# Side-chain variation in a nanobody against a stress-response A/B barrel protein

The target is a stress-response A/B barrel domain-containing protein from Bacteroidales.

Target sequence: MYRHIVLFKFRDDIDSLNREKAFLSFKEEIEALPAIIPTIKEIEVGKNKNESEVWDICLNSLFESLEDIKAYGLHPAHQEIAAKLKPLLTSRSCVDYKSWID

Starting nanobody, numbered sequentially along the chain: QVQLQESGGGLVQPGGSLRLSCAASGFSVSDYSMNWVRQAPGEGREWVSSILHDTGKTYYADSVKGRFTIARDNVKNTLYLLMDSLKSDDTAVYYCARRNRDSGSARYLYDSWGQGTQVTVSS

Modelled complex:
């Protein structure tokens, strides 16, 4: 199985209230996607609690293949959600790696 | 105790309409993302529609887009599926299902199900 891990950083000019609203909306909508995109085996959006790092949000997901990750990224339901978050971000980083967890 | 009870199924002709209801007890439908899932004879379960609890955003399977509408009534604590332009391929048992809030696993996507209501589309 493969993990798809994405880290997001908000722009500095986004206040705490709007950060919280964006996080909750993003979490709810992303975590609804397994019903719509059945190739998603696990998905979770969380806040970063490591204060020594700059990242605000982590998306952690599990798929059977790299091909399924690519199809997820191109799926219209995912693209709508990502488009709402993107204007609020200054940085994004992503890794895909082969997981030992079944 | 959490319970979901579907009703409103029946026999209809192609092109007809039905409204399915799902009465919930033991929790508020406004606190959970709610779903319709169907199972045709000899088939696996197929997700049909969702309504999210916080945003109220709705989602539909491609096979039902433009024909089906999910709605909820927080006062009656009831989920609805309004079905228009019904086709023979819509023949199935329709289940109301509550999204599991405690797991990110697709294996445990729903934590409560109703008994189902039969919809049969036949001439």
């Amino acid at each position: 199985m493969y993990r798809h891990i994405v880290l997001f950083k908000f722009r500095d000019d986004i206040d705490s209230l709007n950060r919280e609203k964006a996080f909750l909306s993003f979490k709810e909508e992303i975590e609804a996607l397994p019903a719509i995109i059945p190739t998603i085996k696990e998905i979770e959006v969380g806040k970063n609690k490591n204060e020594s790092e700059v990242w605000d949000i982590c998306l952690n997901s599990l798929f059977e293949s790299l091909e399924d990750i690519k199809a997820y990224g191109l799926h219209p339901a995912h693209q709508e959600i990502a488009a709402k978050l993107k204007p609020l971000l200054t940085s994004r980083s992503c890794v895909d790696y082969k997981s030992w967890i079944d | 105790q959490v319970q979901l009870q579907e009703s409103g199924g029946g026999l209809v002709q192609p092109g007809g309409s039905l409204r399915l209801s799902c009465a919930a007890s033991g929790f508020s439908v406004s606190d959970y993302s709610m779903n319709w899932v169907r199972q045709a004879p000899g088939e696996g379960r197929e997700w049909v529609s969702s309504i999210l609890h916080d945003t109220g955003k709705t989602y539909y399977a491609d096979s039902v887009k433009g024909r089906f509408t999910i709605a909820r009534d927080n006062v009656k604590n009831t989920l609805y599926l309004l079905m228009d332009s019904l086709k023979s391929d819509d023949t199935a048992v329709y289940y109301c299902a509550r999204r599991n809030r405690d797991s990110g696993s697709a294996r445990y996507l729903y934590d409560s199900w109703g008994q189902g209501t039969q919809v049969t589309v036949s001439s």

All structures and effects on binding described here are computed rather than measured.

## The helical face and the neighbouring strand

The first trial puts leucine in place of Lys57, a residue in the binder's CDR2 loop that forms a salt bridge with target Glu80 and lies near the like charge of target Lys84. The predicted interface is likely as good as that of the starting design, which is retained. Leucine rests against target Glu29, and this contact, together with relief from repulsion, may offset the lost salt bridge.

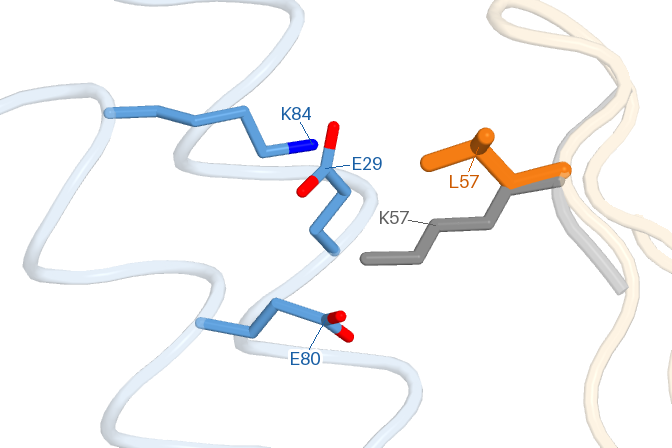
Leucine (orange) in place of Lys57 (gray), with target Glu29, Glu80 and Lys84 in blue. The close-ups each come from a single predicted structure, whose polar contacts are dashed; the description keeps to bonds found in a majority of the models.

In CDR1, valine is tried in place of Ser33, which only grazes target Glu28. The edit is predicted to leave the nanobody a weaker binder. No reliable bound structure emerges, and the marginal contact of the serine does not explain the loss.

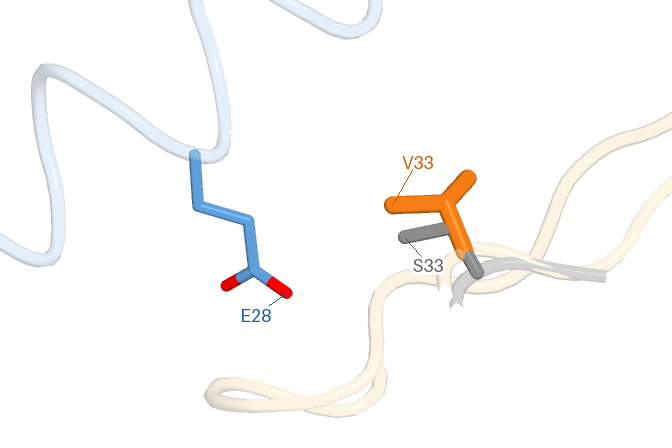
Valine in place of Ser33, with target Glu28.

The next trial places leucine at Gly104 of CDR3, whose backbone hydrogen bonds to that of Ile43 in a target strand. The modelled grip on the target neither tightens nor loosens, so glycine stays. The bond persists and leucine adds a contact with target Glu44, but a hydrocarbon side chain may gain little from a charged neighbour.

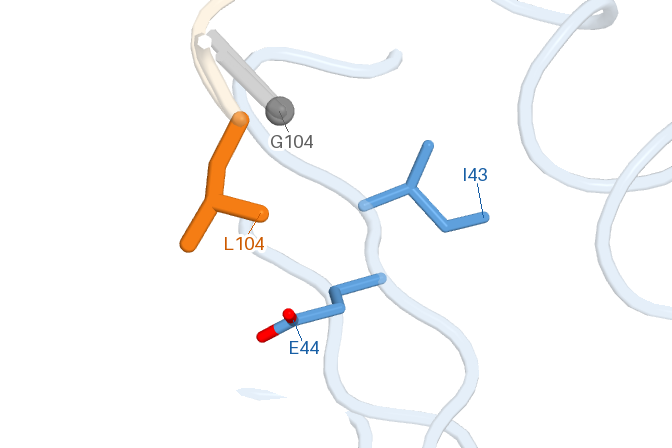
Leucine in place of Gly104, with target Ile43 and Glu44.

Threonine then takes the place of binder Ser33, at the fringe of target Glu28. The computed interface is probably on a par with that of the best design so far, and serine is kept. Threonine preserves the hydroxyl group and the same glancing contact, so its extra methyl group appears to add little.

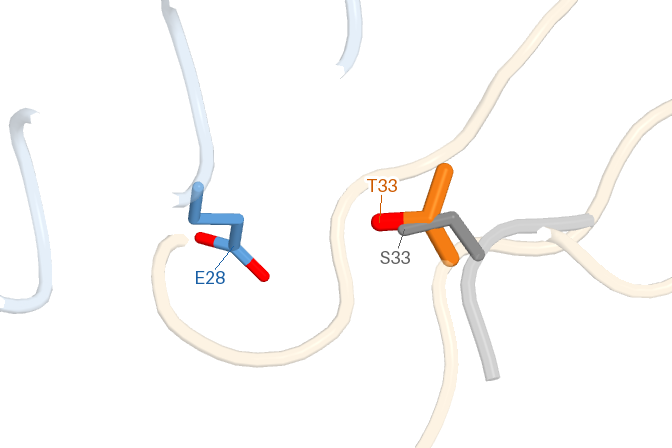
Threonine in place of Ser33, with target Glu28.

Threonine is also tried in place of Ser105, a CDR3 residue that brushes Lys41 and Glu42 of the target strand. The result is expected to be a weaker binder. Its position on the target is uncertain, and the contacts offer no clear cause, although a branched side chain might disturb the loop where it follows the strand.

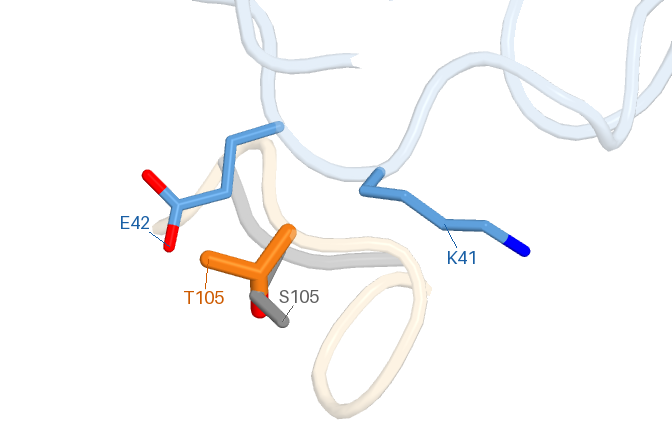
Threonine in place of Ser105, with target Lys41 and Glu42.

In CDR2, isoleucine replaces Leu52, which nestles against Glu28, Glu29 and Ala32 on a target helix. The predicted grip loosens greatly, and the complex cannot be modelled with confidence. Since the two residues are isomers, shape is the likely cause: isoleucine branches closer to the backbone and may not fit the surface that leucine covers.

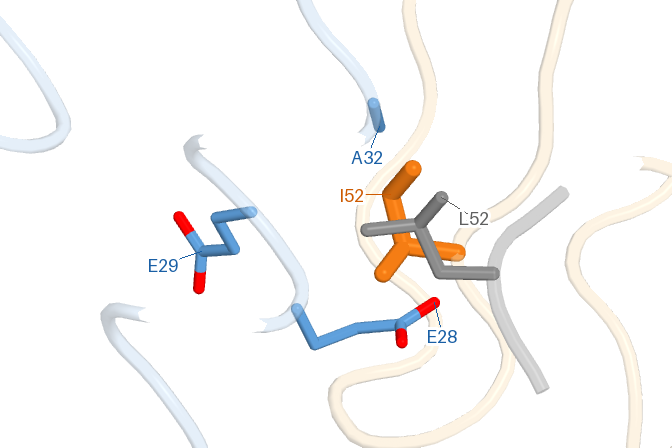
Isoleucine in place of Leu52, with target Glu28, Glu29 and Ala32.

The following trial puts glycine in place of Arg99, whose side chain reaches from CDR3 to hydrogen bond with the backbone of target Glu31. The predicted interface is likely worse than that of the best design so far. There is no dependable structure to inspect, but glycine cannot supply that side-chain bond and may also make the loop more mobile.

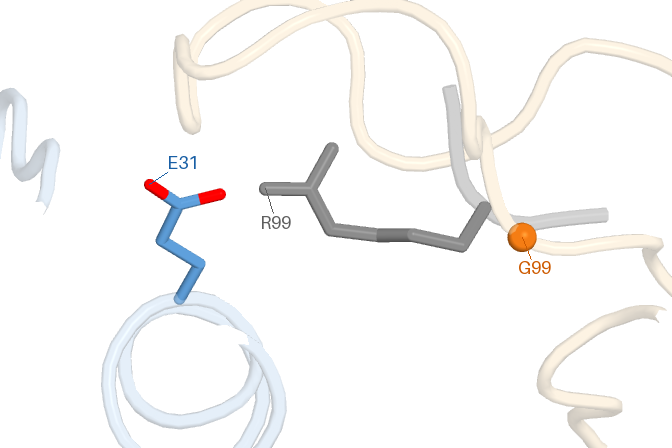
Glycine in place of Arg99, with target Glu31.

Tyrosine is next tried in place of binder Lys57, the partner of target Glu80 and neighbour of target Lys84. By prediction, this leaves a weaker binder, with no well-defined placement on the target. Leucine removes the same charge without penalty, so the bulky, rigid ring is a more plausible cause than the missing salt bridge alone.

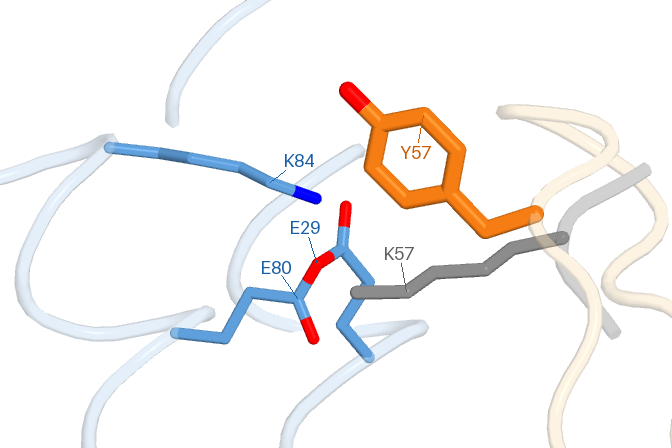
Tyrosine in place of Lys57, with target Glu29, Glu80 and Lys84.

## The CDR3 backbone at target Ile43

Proline is introduced in place of binder Gly104, which meets the target through a backbone hydrogen bond with Ile43. The modelled grip tightens, and this variant becomes the best design so far. Proline keeps the bond and adds no contact. Its ring restricts backbone rotation, so it may hold the loop in a shape suited to the strand and reduce the freedom lost on binding.

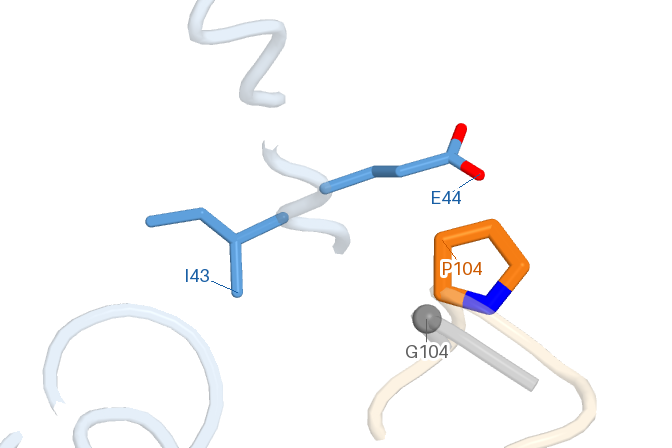
Proline in place of Gly104, with target Ile43 and Glu44.

Glutamine then replaces the new Pro104, again at the backbone link to target Ile43. The computed interface is likely poorer than that of the best design so far, and proline is carried forward. Glutamine retains the bond and lies against target Glu44, much as leucine does, which suggests that backbone restraint is worth more here than added side-chain contact.

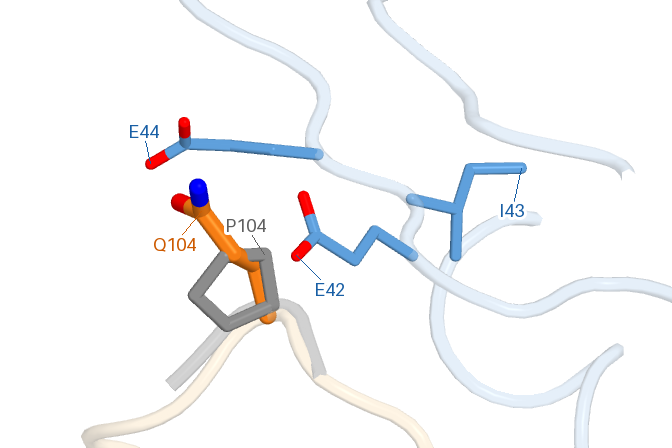
Glutamine in place of Pro104, with target Glu42, Ile43 and Glu44.

## The surroundings of target Glu28

The next edit is leucine in place of Asp54 in CDR2. The aspartate hydrogen bonds to target Glu28 through its backbone while bringing its own negative charge close to that glutamate. The edit is predicted to make the nanobody a stronger binder, and it joins Pro104 in the best design so far. Leucine keeps the backbone bond and packs against target Leu24 and Glu28, although binder His53 loses its packing on Glu28. The gain plausibly reflects both the removal of repulsion and the new hydrophobic contact.

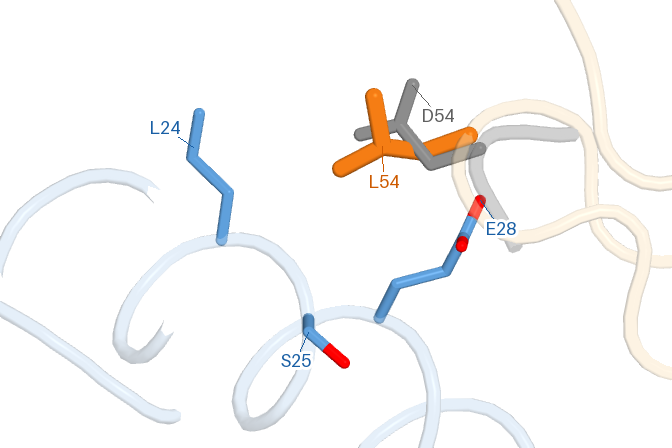
Leucine in place of Asp54, with target Leu24, Ser25 and Glu28.

On this background, isoleucine is tried in place of binder Ser33, which scarcely reaches target Glu28. The predicted grip is essentially unchanged, and serine remains. Isoleucine touches target Ala32 to no evident advantage. As both it and threonine are tolerated, neither size nor branching readily accounts for the earlier result with valine.

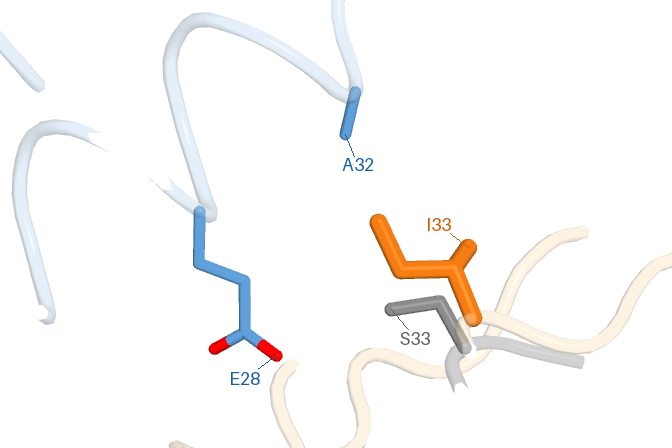
Isoleucine in place of Ser33, with target Glu28 and Ala32.

Tyrosine next replaces His53 of CDR2, which hydrogen bonds to target Glu28 through both backbone and side chain. The modelled interface is likely equal to that of the best design so far, and the edit is not adopted. Tyrosine keeps the backbone bond and exchanges the side-chain bond for packing against the same glutamate, apparently an even trade.

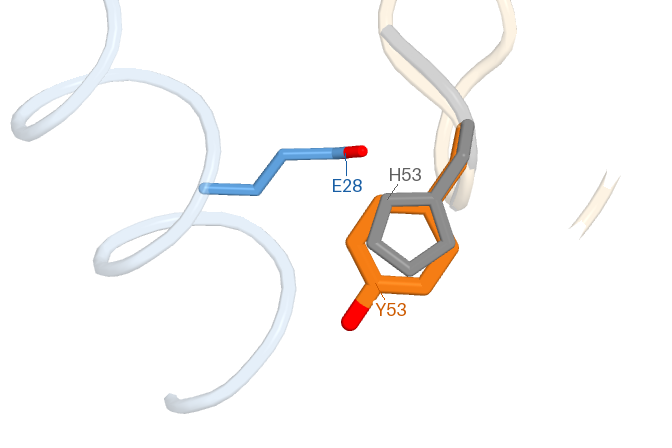
Tyrosine in place of His53, with target Glu28.

Serine is then put in place of binder Leu54, which contacts target Leu24 and Glu28 and bonds to the latter through its backbone. This is expected to leave a weaker binder, so leucine stays. The backbone bond survives, but the leucine's packing disappears and binder Thr55 loses a hydrogen bond to Glu28. Binder His53 regains its packing on that glutamate, seemingly too little to compensate.

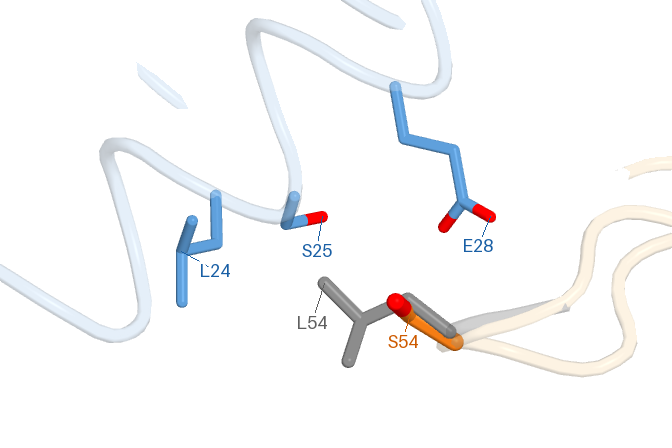
Serine in place of Leu54, with target Leu24, Ser25 and Glu28.

## Backbone contacts at target Lys41 and Glu28

In CDR3, leucine takes the place of Ala106, which sits against target Lys41 and shares a hydrogen bond with it, backbone to backbone. The predicted grip loosens sharply, and no trustworthy bound arrangement is obtained. With the two backbones so close, there may be room for a methyl group but not for leucine, which could push the loop off the strand.

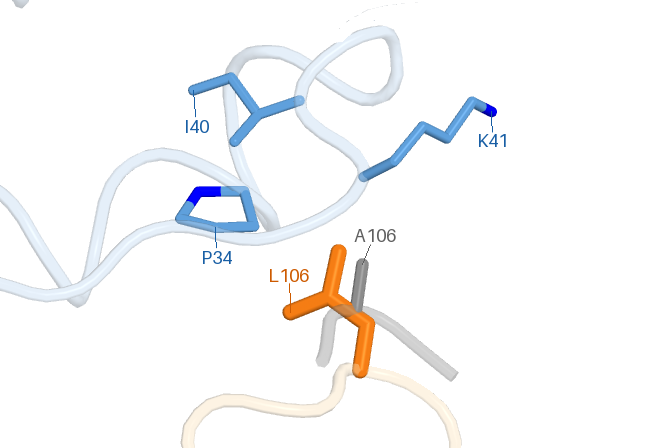
Leucine in place of Ala106, with target Pro34, Ile40 and Lys41.

Glycine is tried in place of binder His53, with its backbone and side-chain hydrogen bonds to target Glu28. The computed interface is likely better than that of the best design so far, and the edit is carried forward. Only the backbone bond remains, so the contacts alone do not explain the gain. Glycine may allow CDR2 a more comfortable conformation around the glutamate than either histidine or tyrosine permits.

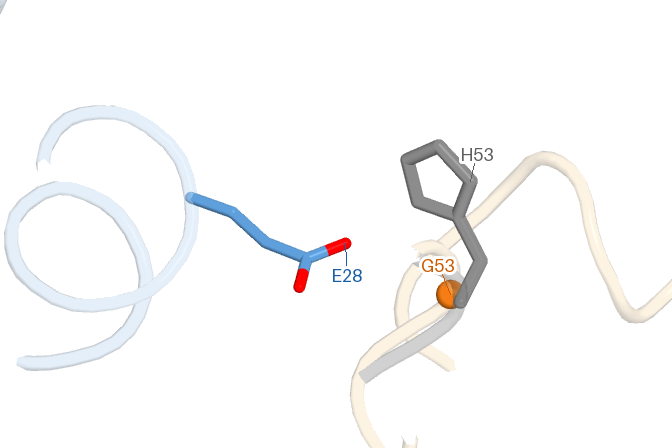
Glycine in place of His53, with target Glu28.

Threonine then replaces binder Leu54, which now packs against target Leu24 and keeps its backbone bond to target Glu28. The prediction is for a weaker binder, and leucine is retained. Threonine preserves the backbone bond and adds a side-chain bond to Glu28, but gives up the contact with Leu24. As with serine, a small polar residue appears unable to make up for hydrophobic packing.

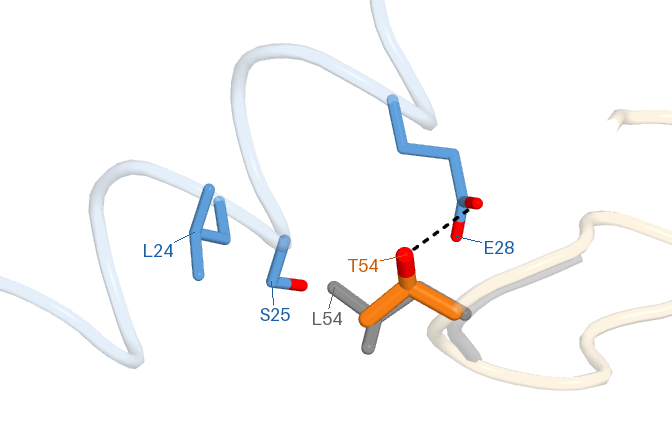
Threonine in place of Leu54, with target Leu24, Ser25 and Glu28.

## The interface as a whole

The best design of the series has glycine in place of His53, leucine in place of Asp54 and proline in place of Gly104. Its interface is modelled with confidence, and its predicted binding is far better than that of the starting design.

Final sequence: QVQLQESGGGLVQPGGSLRLSCAASGFSVSDYSMNWVRQAPGEGREWVSSILGLTGKTYYADSVKGRFTIARDNVKNTLYLLMDSLKSDDTAVYYCARRNRDSPSARYLYDSWGQGTQVTVSS

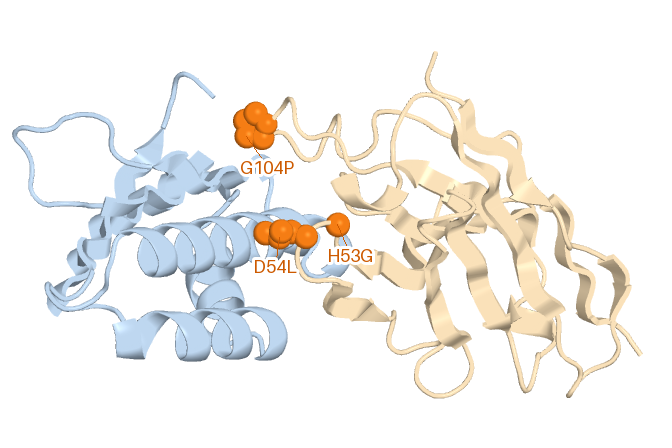
The whole final complex, with the target in pale blue, the binder in pale orange and the side chains that differ from the start as orange spheres.

On the helical face, the predictions favor a CDR2 that offers target Glu28 backbone hydrogen bonds from binder positions 53, 54 and 55, with a further bond from the Thr55 side chain. Among the residues tried, glycine is preferred at 53 and leucine at 54, where it reaches target Leu24 and outperforms acidic and small polar alternatives. Position 52 favors leucine over its isomer. Binder Lys57 forms salt bridges with target Glu29 and Glu80 in the final model, although leucine serves about as well in the starting design.

Along the strand, the predictions favor backbone pairing with target Ile43 and Lys41, supported by proline at binder position 104 and the small residues Ser105 and Ala106. Binder Arg99, which bonds to the backbone of target Glu31, is best retained, while no tested replacement improves on Ser33. Binder Trp47, Tyr59 and Leu109 cover the hydrophobic patch formed by target Pro34, Ala35 and Ile36, though their contributions are untested.

The predictions argue against tyrosine at 57, branching next to the backbone at 52 or 105, and bulk at 106. More generally, they favor loops whose shape suits the target's hydrogen-bonding groups, with hydrophobic contact where the target offers a nonpolar partner, over side chains that merely touch more of its surface.